The starting design was a 120-residue nanobody set against a DUF3791 domain-containing protein from Bacillota, covering a helical face and the neighbouring C-terminal tail.

Target sequence: MSEQKKKIGFTVACVNEFAQQHNLSIQESFRYLFQFKGIAFIKENYEVEHTLDFGTIVEDLGILCRKNGGVL

Starting design: QVQLVESGGGLVQAGGSLRLSCAASGFTPSLLGINWFRRAPGKEREFVAAINLRTGTAFYTDSVQGRFTISRDHAKNTVSLQMNSLRPEDTAVYYCAAIEFWGGEINTYWGQGTRVTVSA

Structure prediction before any mutation:
């Protein structure tokens, strides 16, 4: 599996987990994470983030997004 | 369009309490959350507290953890920030912001701010 495909798959998983933990639709989760730099964070920090459990990943995303104007 | 009005600011002595309110006109299921930011003189806005309107979960910056409580009043379409054990470093203009998902997009709305002054 190409490295790009692995990163895309991981990003989708993060969006899904964030949606579940925050009671969002998949579309809401994606647009939120995109707007508040969460998607960029996942891509830029793939090497570390993909080794963590999703509870930790979702916490990191929450902190990052709130610093950039998010509410979740 | 969502409009936000903050209230409850004022002058209080250190150790005192204030309750800020953020009234959102047009409250709808499309709102995802409401947060509070503050801006002290000469500084940039910083995150204070947020509430996820879907789960009721609250988040706080470290410096206010345990002293401030964000909550929602469904009957009045308001979000409140109860500020206890106030310190002079809490002096700032406090802004509420709301975030909604509508038309496939995230929209952000800001209030005009309410001033909080904590005297020693």

Numbering runs sequentially along each chain. In CDR3, F101 and I106 lay along the target helix spanning Q27 to F36, G104 and E105 made polar contacts with target R31, and I99 bridged target F36 and the tail. Binder N35, F37, F47, A50 and F59 met the target between R66 and L72, while N52, R54 and T55 in CDR2 reached toward target H22 and N23.

All structures and outcomes here are computed predictions, untested by experiment. Each trial altered the working design, meaning the best one so far.

## Trial 1: G33V

With G33V, binding was expected to fall far below that of the working design. G33 in CDR1 had only grazed target V71, and the valine variant could not be placed reliably. Glycine may leave room for the target's tail that a branched side chain takes away.

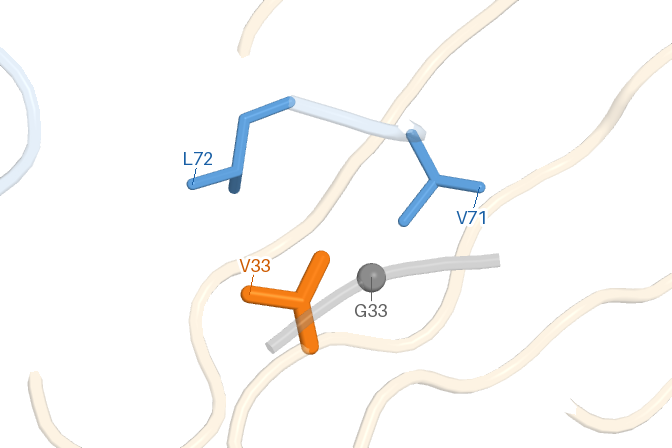
G33V near target V71 and L72, with the old side chain gray, the new one orange and target residues blue. Each close-up shows one of several predicted models, with close polar atoms joined by dashes; the text goes by what most predictions agree on, which may be fewer bonds.

## Trial 2: F59L

Making F59L would probably compromise binding. The CDR2 phenylalanine had rested against target R66 and L72, whereas leucine gave no dependable complex. Leucine is also hydrophobic, so the broad, flat ring was likely what mattered.

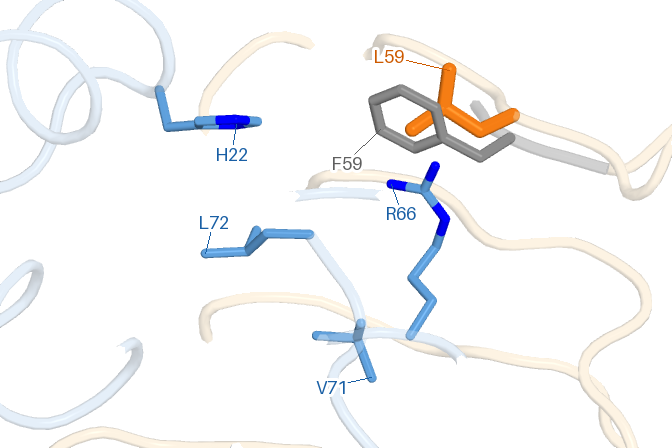
F59L with target H22, R66, V71 and L72.

## Trial 3: R54K and T55Y

R54K with T55Y was predicted to bind about the same, and neither swap was kept. Lysine gave up arginine's salt bridge to target E28 and its hydrogen bond to the backbone of target N23. Tyrosine traded threonine's packing on target H22 for a hydrogen bond to N23, perhaps offsetting this and the loss of binder N52's contacts.

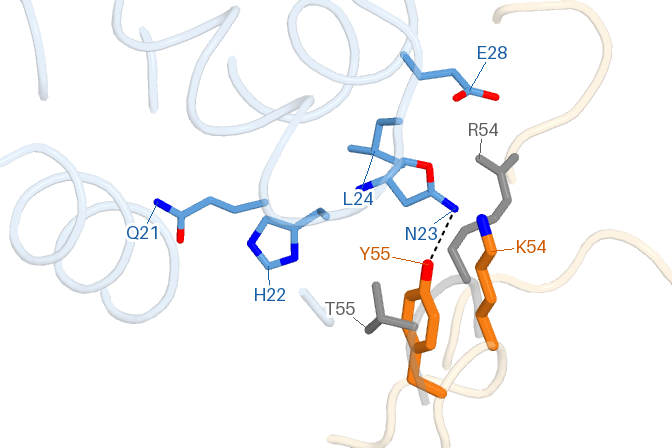
R54K and T55Y with target H22, N23 and E28.

## Trial 4: N52R and F59M

Once N52R and F59M were introduced, expected binding dropped sharply. Binder N52 had hydrogen-bonded to target H22 and, like F59, leaned on target L72. The variant had no clear placement. A long, charged arginine might crowd that spot and methionine lacks a ring, but the effects were not separated.

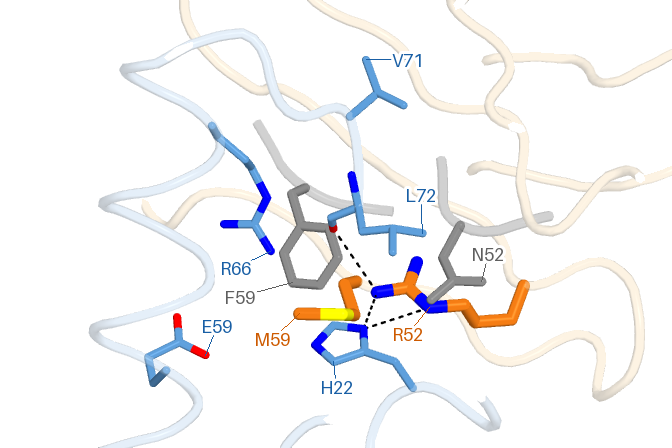
N52R and F59M with target H22, R66 and L72.

## Trial 5: N35Y

The N35Y swap would probably weaken binding. N35 in CDR1 had hydrogen-bonded to the backbone of target G70 and touched V71 beside it. Tyrosine left the docking uncertain, suggesting that a compact amide suits this exposed backbone better than a bulky ring.

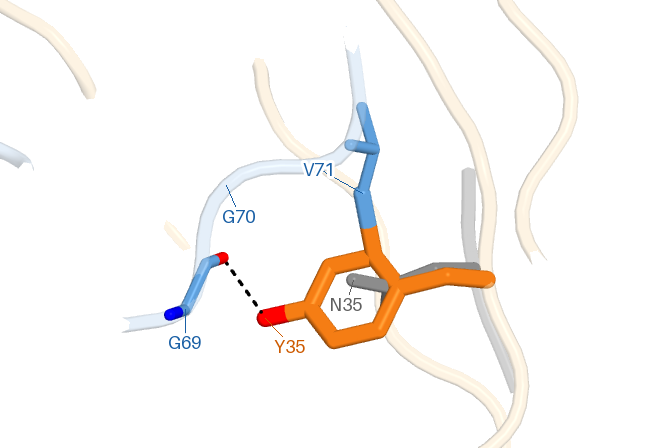
N35Y beside target G69, G70 and V71.

## Trial 6: F59Y and I99Y

Together, F59Y and I99Y made the nanobody a worse predicted binder. F59 had covered target R66 and L72, and I99 had nestled among target F36, G70 and V71. Tyrosine added a hydroxyl at one site and considerable bulk at the other. No reliable complex emerged, and this trial alone could not assign the loss.

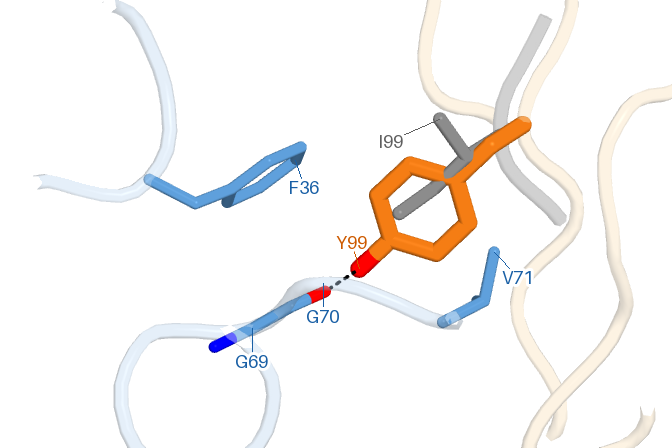
I99Y with target F36, G69, G70 and V71.

## Trial 7: G33M and F101N

With G33M and F101N, binding was expected to decrease steeply. Methionine added bulk near target V71, while asparagine replaced the ring that had lain across target Q27, E28 and R31. Such polar residues have carbon-rich stems on which a ring can rest. Either swap could explain why the variant found no settled position.

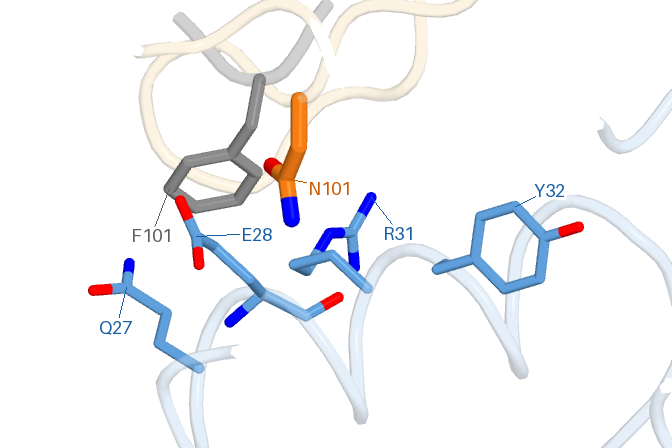
F101N laid onto the earlier design's pose, with target Q27, E28, R31 and Y32.

## Trial 8: L32H and F101L

Swapping in L32H and F101L would probably damage binding badly. Binder L32 had lightly brushed a largely hydrophobic patch including target L24, Y32 and V71. Histidine brought polarity there, and leucine offered the target helix less surface than F101 had. Without a trustworthy complex, both remained possible causes.

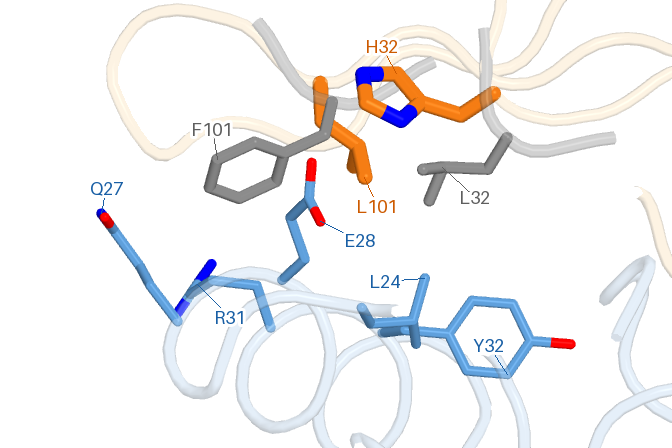
L32H and F101L laid onto the earlier design's pose, with target L24, E28, R31 and Y32.

## Trial 9: T108S

T108S was predicted to make the nanobody bind better, and it entered the working design. The swap removed a methyl group from CDR3 and kept the hydroxyl. Both residues only skimmed target F36, and binder I99 lost its contact with target G70, so the contacts did not explain the gain.

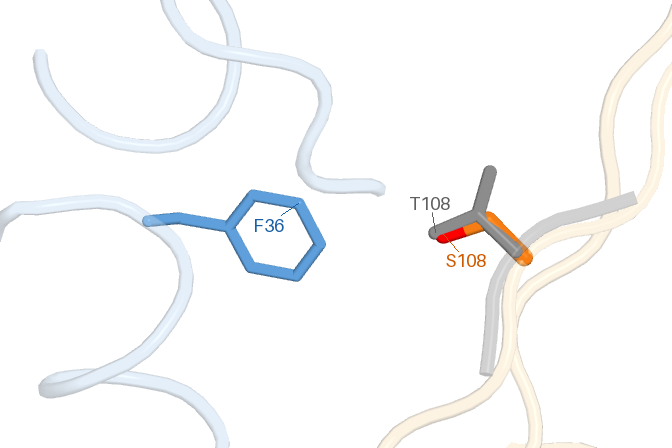
T108S near target F36.

## Trial 10: R54K and I106D

After R54K and I106D, expected binding fell far short of the working design's. R54 had engaged target N23 and E28, and I106 had sat among target R31, Y32, Q35 and F36. Neither replacement held a lasting contact. Since R54K had been tolerated alongside T55Y, the likelier cause was the cost of burying aspartate's charge against aromatic rings.

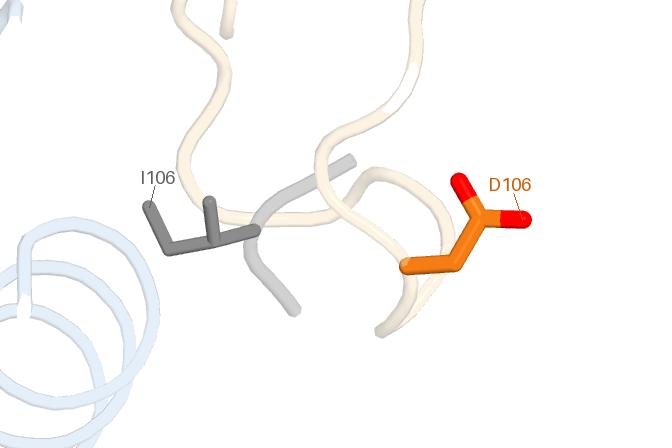
I106D, with the old binder laid onto the new pose and no target residue near enough to draw.

## Trial 11: I99Y

On its own, I99Y would probably impair binding severely. Isoleucine had fitted between target F36 and V71, and tyrosine yielded no convincing arrangement. The junction of helix and tail seemed too tight for the ring, which may also account for trial 6.

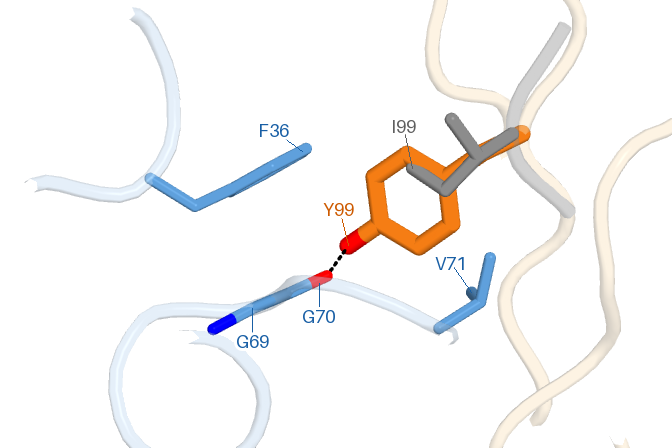
I99Y among target F36, G69, G70 and V71.

## Trial 12: G33L

G33L gave a far worse predicted binder. Glycine's faint contact with target V71 gave way to an uncertain placement, as it had with valine. This supported the idea that the position needs empty space, or a backbone shape that glycine adopts easily.

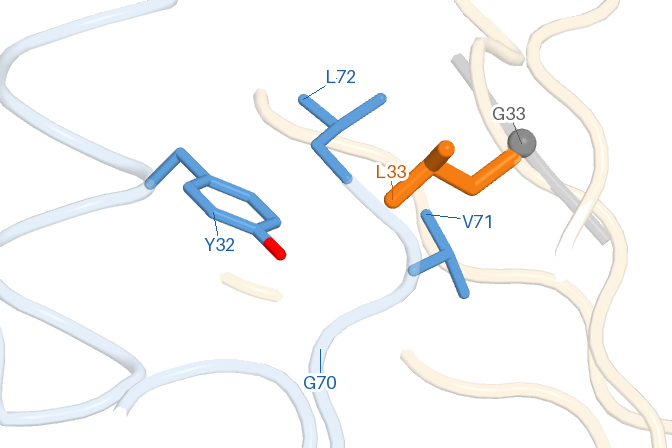
G33L laid onto the earlier design's pose, with target Y32, G70, V71 and L72.

## Trial 13: E105W and I106V

With E105W and I106V, binding was expected to increase, and both were carried forward. E105 no longer held its initial salt bridge to target R31, whereas tryptophan lay against that arginine, possibly gaining a cation–π interaction. The smaller valine kept isoleucine's partners on the helix.

Elsewhere, binder L32 settled onto target Y32 and V71, binder N35 gained a hydrogen bond to the backbone of target G69, and binder N52 let go of target H22 and L72. Neither swap could be credited alone.

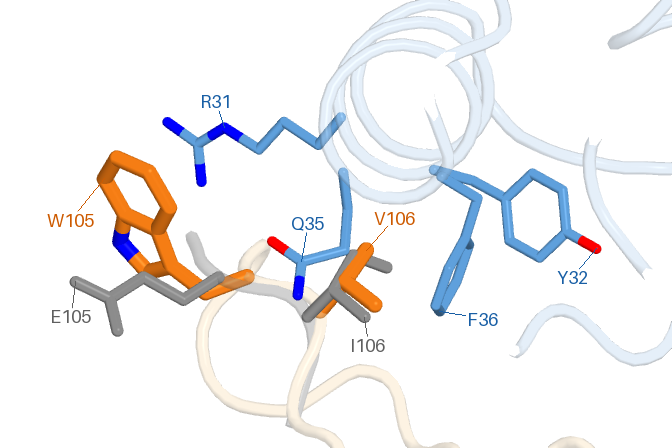
E105W and I106V with target R31, Y32, Q35 and F36.

## Trial 14: G103R

Making G103R would probably leave binding about unchanged, and it was not kept. Glycine and arginine alike made only glancing contact with target R31. The long side chain presumably pointed from CDR3 into solvent, where it mattered little.

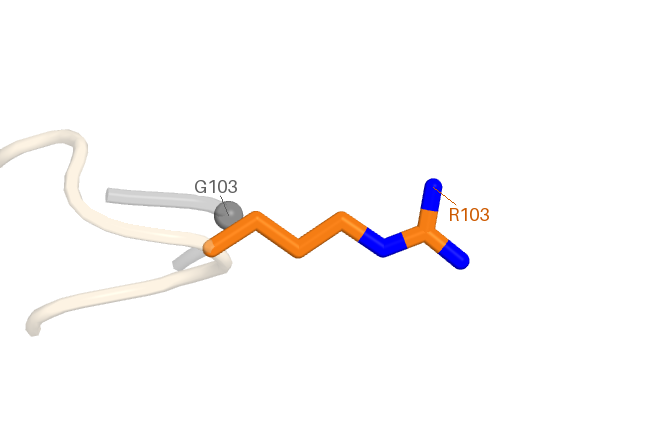
G103R, with no target residue close enough to draw.

## Trial 15: G33F and F59G

G33F with F59G was predicted to bind far worse. The pair put a ring where glycine had approached target V71 and stripped away the one covering target R66 and L72. No credible docking resulted. Earlier single swaps at both positions suggested that each could have contributed.

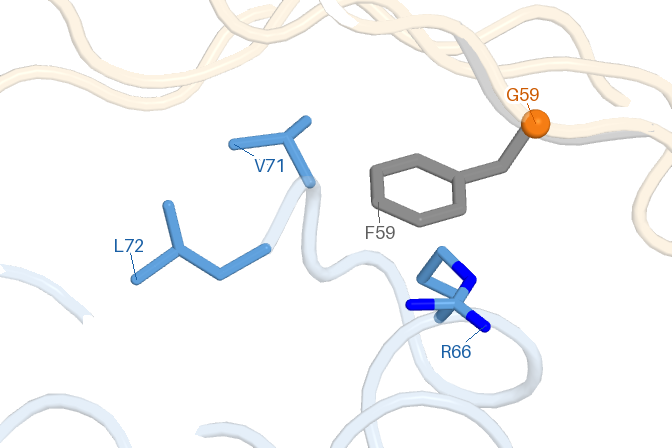
F59G laid onto the earlier design's pose, with target R66, V71 and L72.

## Trial 16: I34V and F59Y

Once I34V and F59Y were made, expected binding rose, and both joined the working design. Binder position 34 stayed at the fringe of target V71, and tyrosine preserved the ring's packing on target R66 and L72. Binder N35 moved a hydrogen bond from the backbone of target G69 to that of R66, and its packing from target V71 to G69. A subtle reseating of the tail may have helped, though neither swap was isolated.

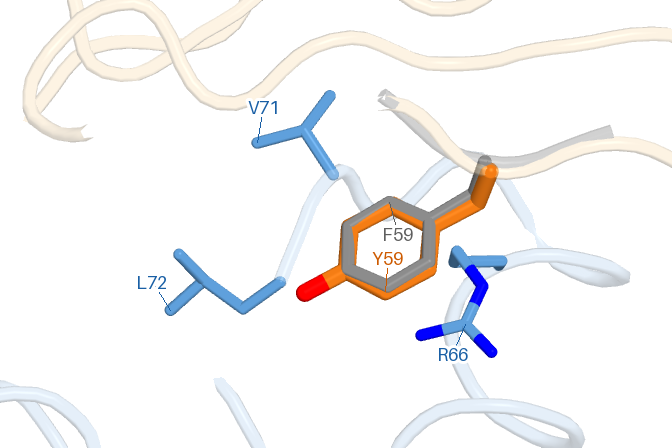
F59Y with target R66, V71 and L72.

## Trial 17: Y59Q and I99Q

Introducing Y59Q and I99Q would probably weaken binding greatly. Q59 kept target R66 but lost L72. Q99 retained isoleucine's partners and added hydrogen bonds to the backbone of target G69 and V71, while binder L32 came away from target Y32 and V71. The new bonds apparently could not repay the lost hydrophobic packing and the cost of burying polar groups.

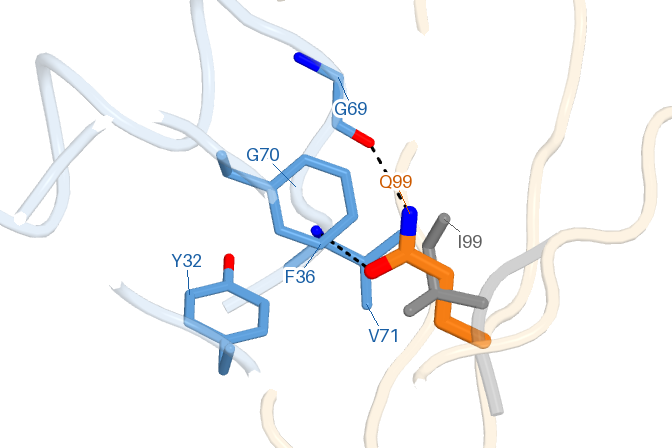
I99Q with target Y32, F36, G69, G70 and V71.

## Trial 18: L32W and S108Q

L32W and S108Q made predicted binding far worse. Leucine had rested on target Y32, V71 and L72, but tryptophan lay against target L24 and E28 instead, and binder F101 lost its contact with L24. Binder position 108 remained peripheral, near target F36. An oversized ring at position 32 was the likelier cause, though the swaps were only tried together.

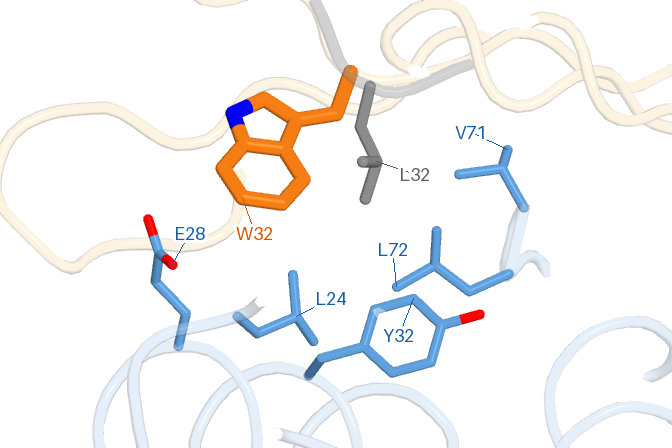
L32W with target L24, E28, Y32, V71 and L72.

## The final design

The best design came from trial 16 and carried I34V, F59Y, E105W, I106V and T108S. It was predicted to bind far better than the start, with a confidently modelled interface.

Final sequence: QVQLVESGGGLVQAGGSLRLSCAASGFTPSLLGVNWFRRAPGKEREFVAAINLRTGTAYYTDSVQGRFTISRDHAKNTVSLQMNSLRPEDTAVYYCAAIEFWGGWVNSYWGQGTRVTVSA

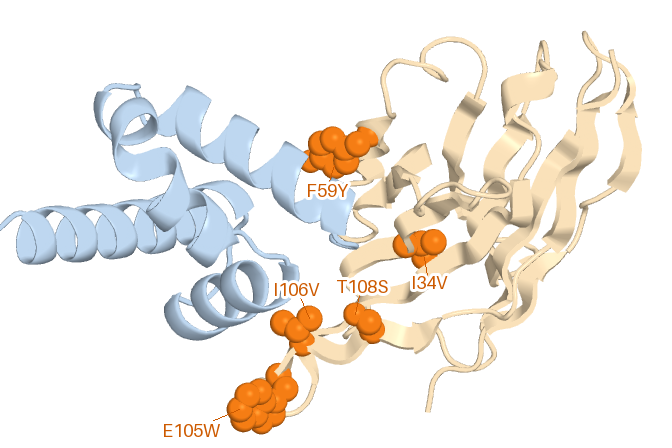
The whole final complex, with the target pale blue, the binder pale orange and side chains that differ from the start as orange spheres.

## What this target wants

Along the target helix, the predictions favored aromatic and aliphatic packing: binder F101 on target L24, E28 and Y32, W105 on target R31, and a branched hydrophobic residue at 106 against target Y32 and F36. The backbone of binder G104 added a hydrogen bond to target R31. Between helix and tail, medium-sized aliphatic residues fared best, with binder L32 and I99 both meeting target V71.

At the tail, the predictions favored glycine at binder position 33, asparagine at 35 to hydrogen-bond with the target backbone, and phenylalanine or tyrosine at 59 over target R66 and L72, supported by framework F47. Binder positions 54, 55 and 103 appeared more forgiving.

Single swaps argued against bulk at binder position 33, tyrosine at 35 or 99, and losing the ring at 59. Less directly, paired swaps argued against histidine or tryptophan at 32, arginine at 52, glutamine at 99, a non-aromatic residue at 101 and a negative charge at 106.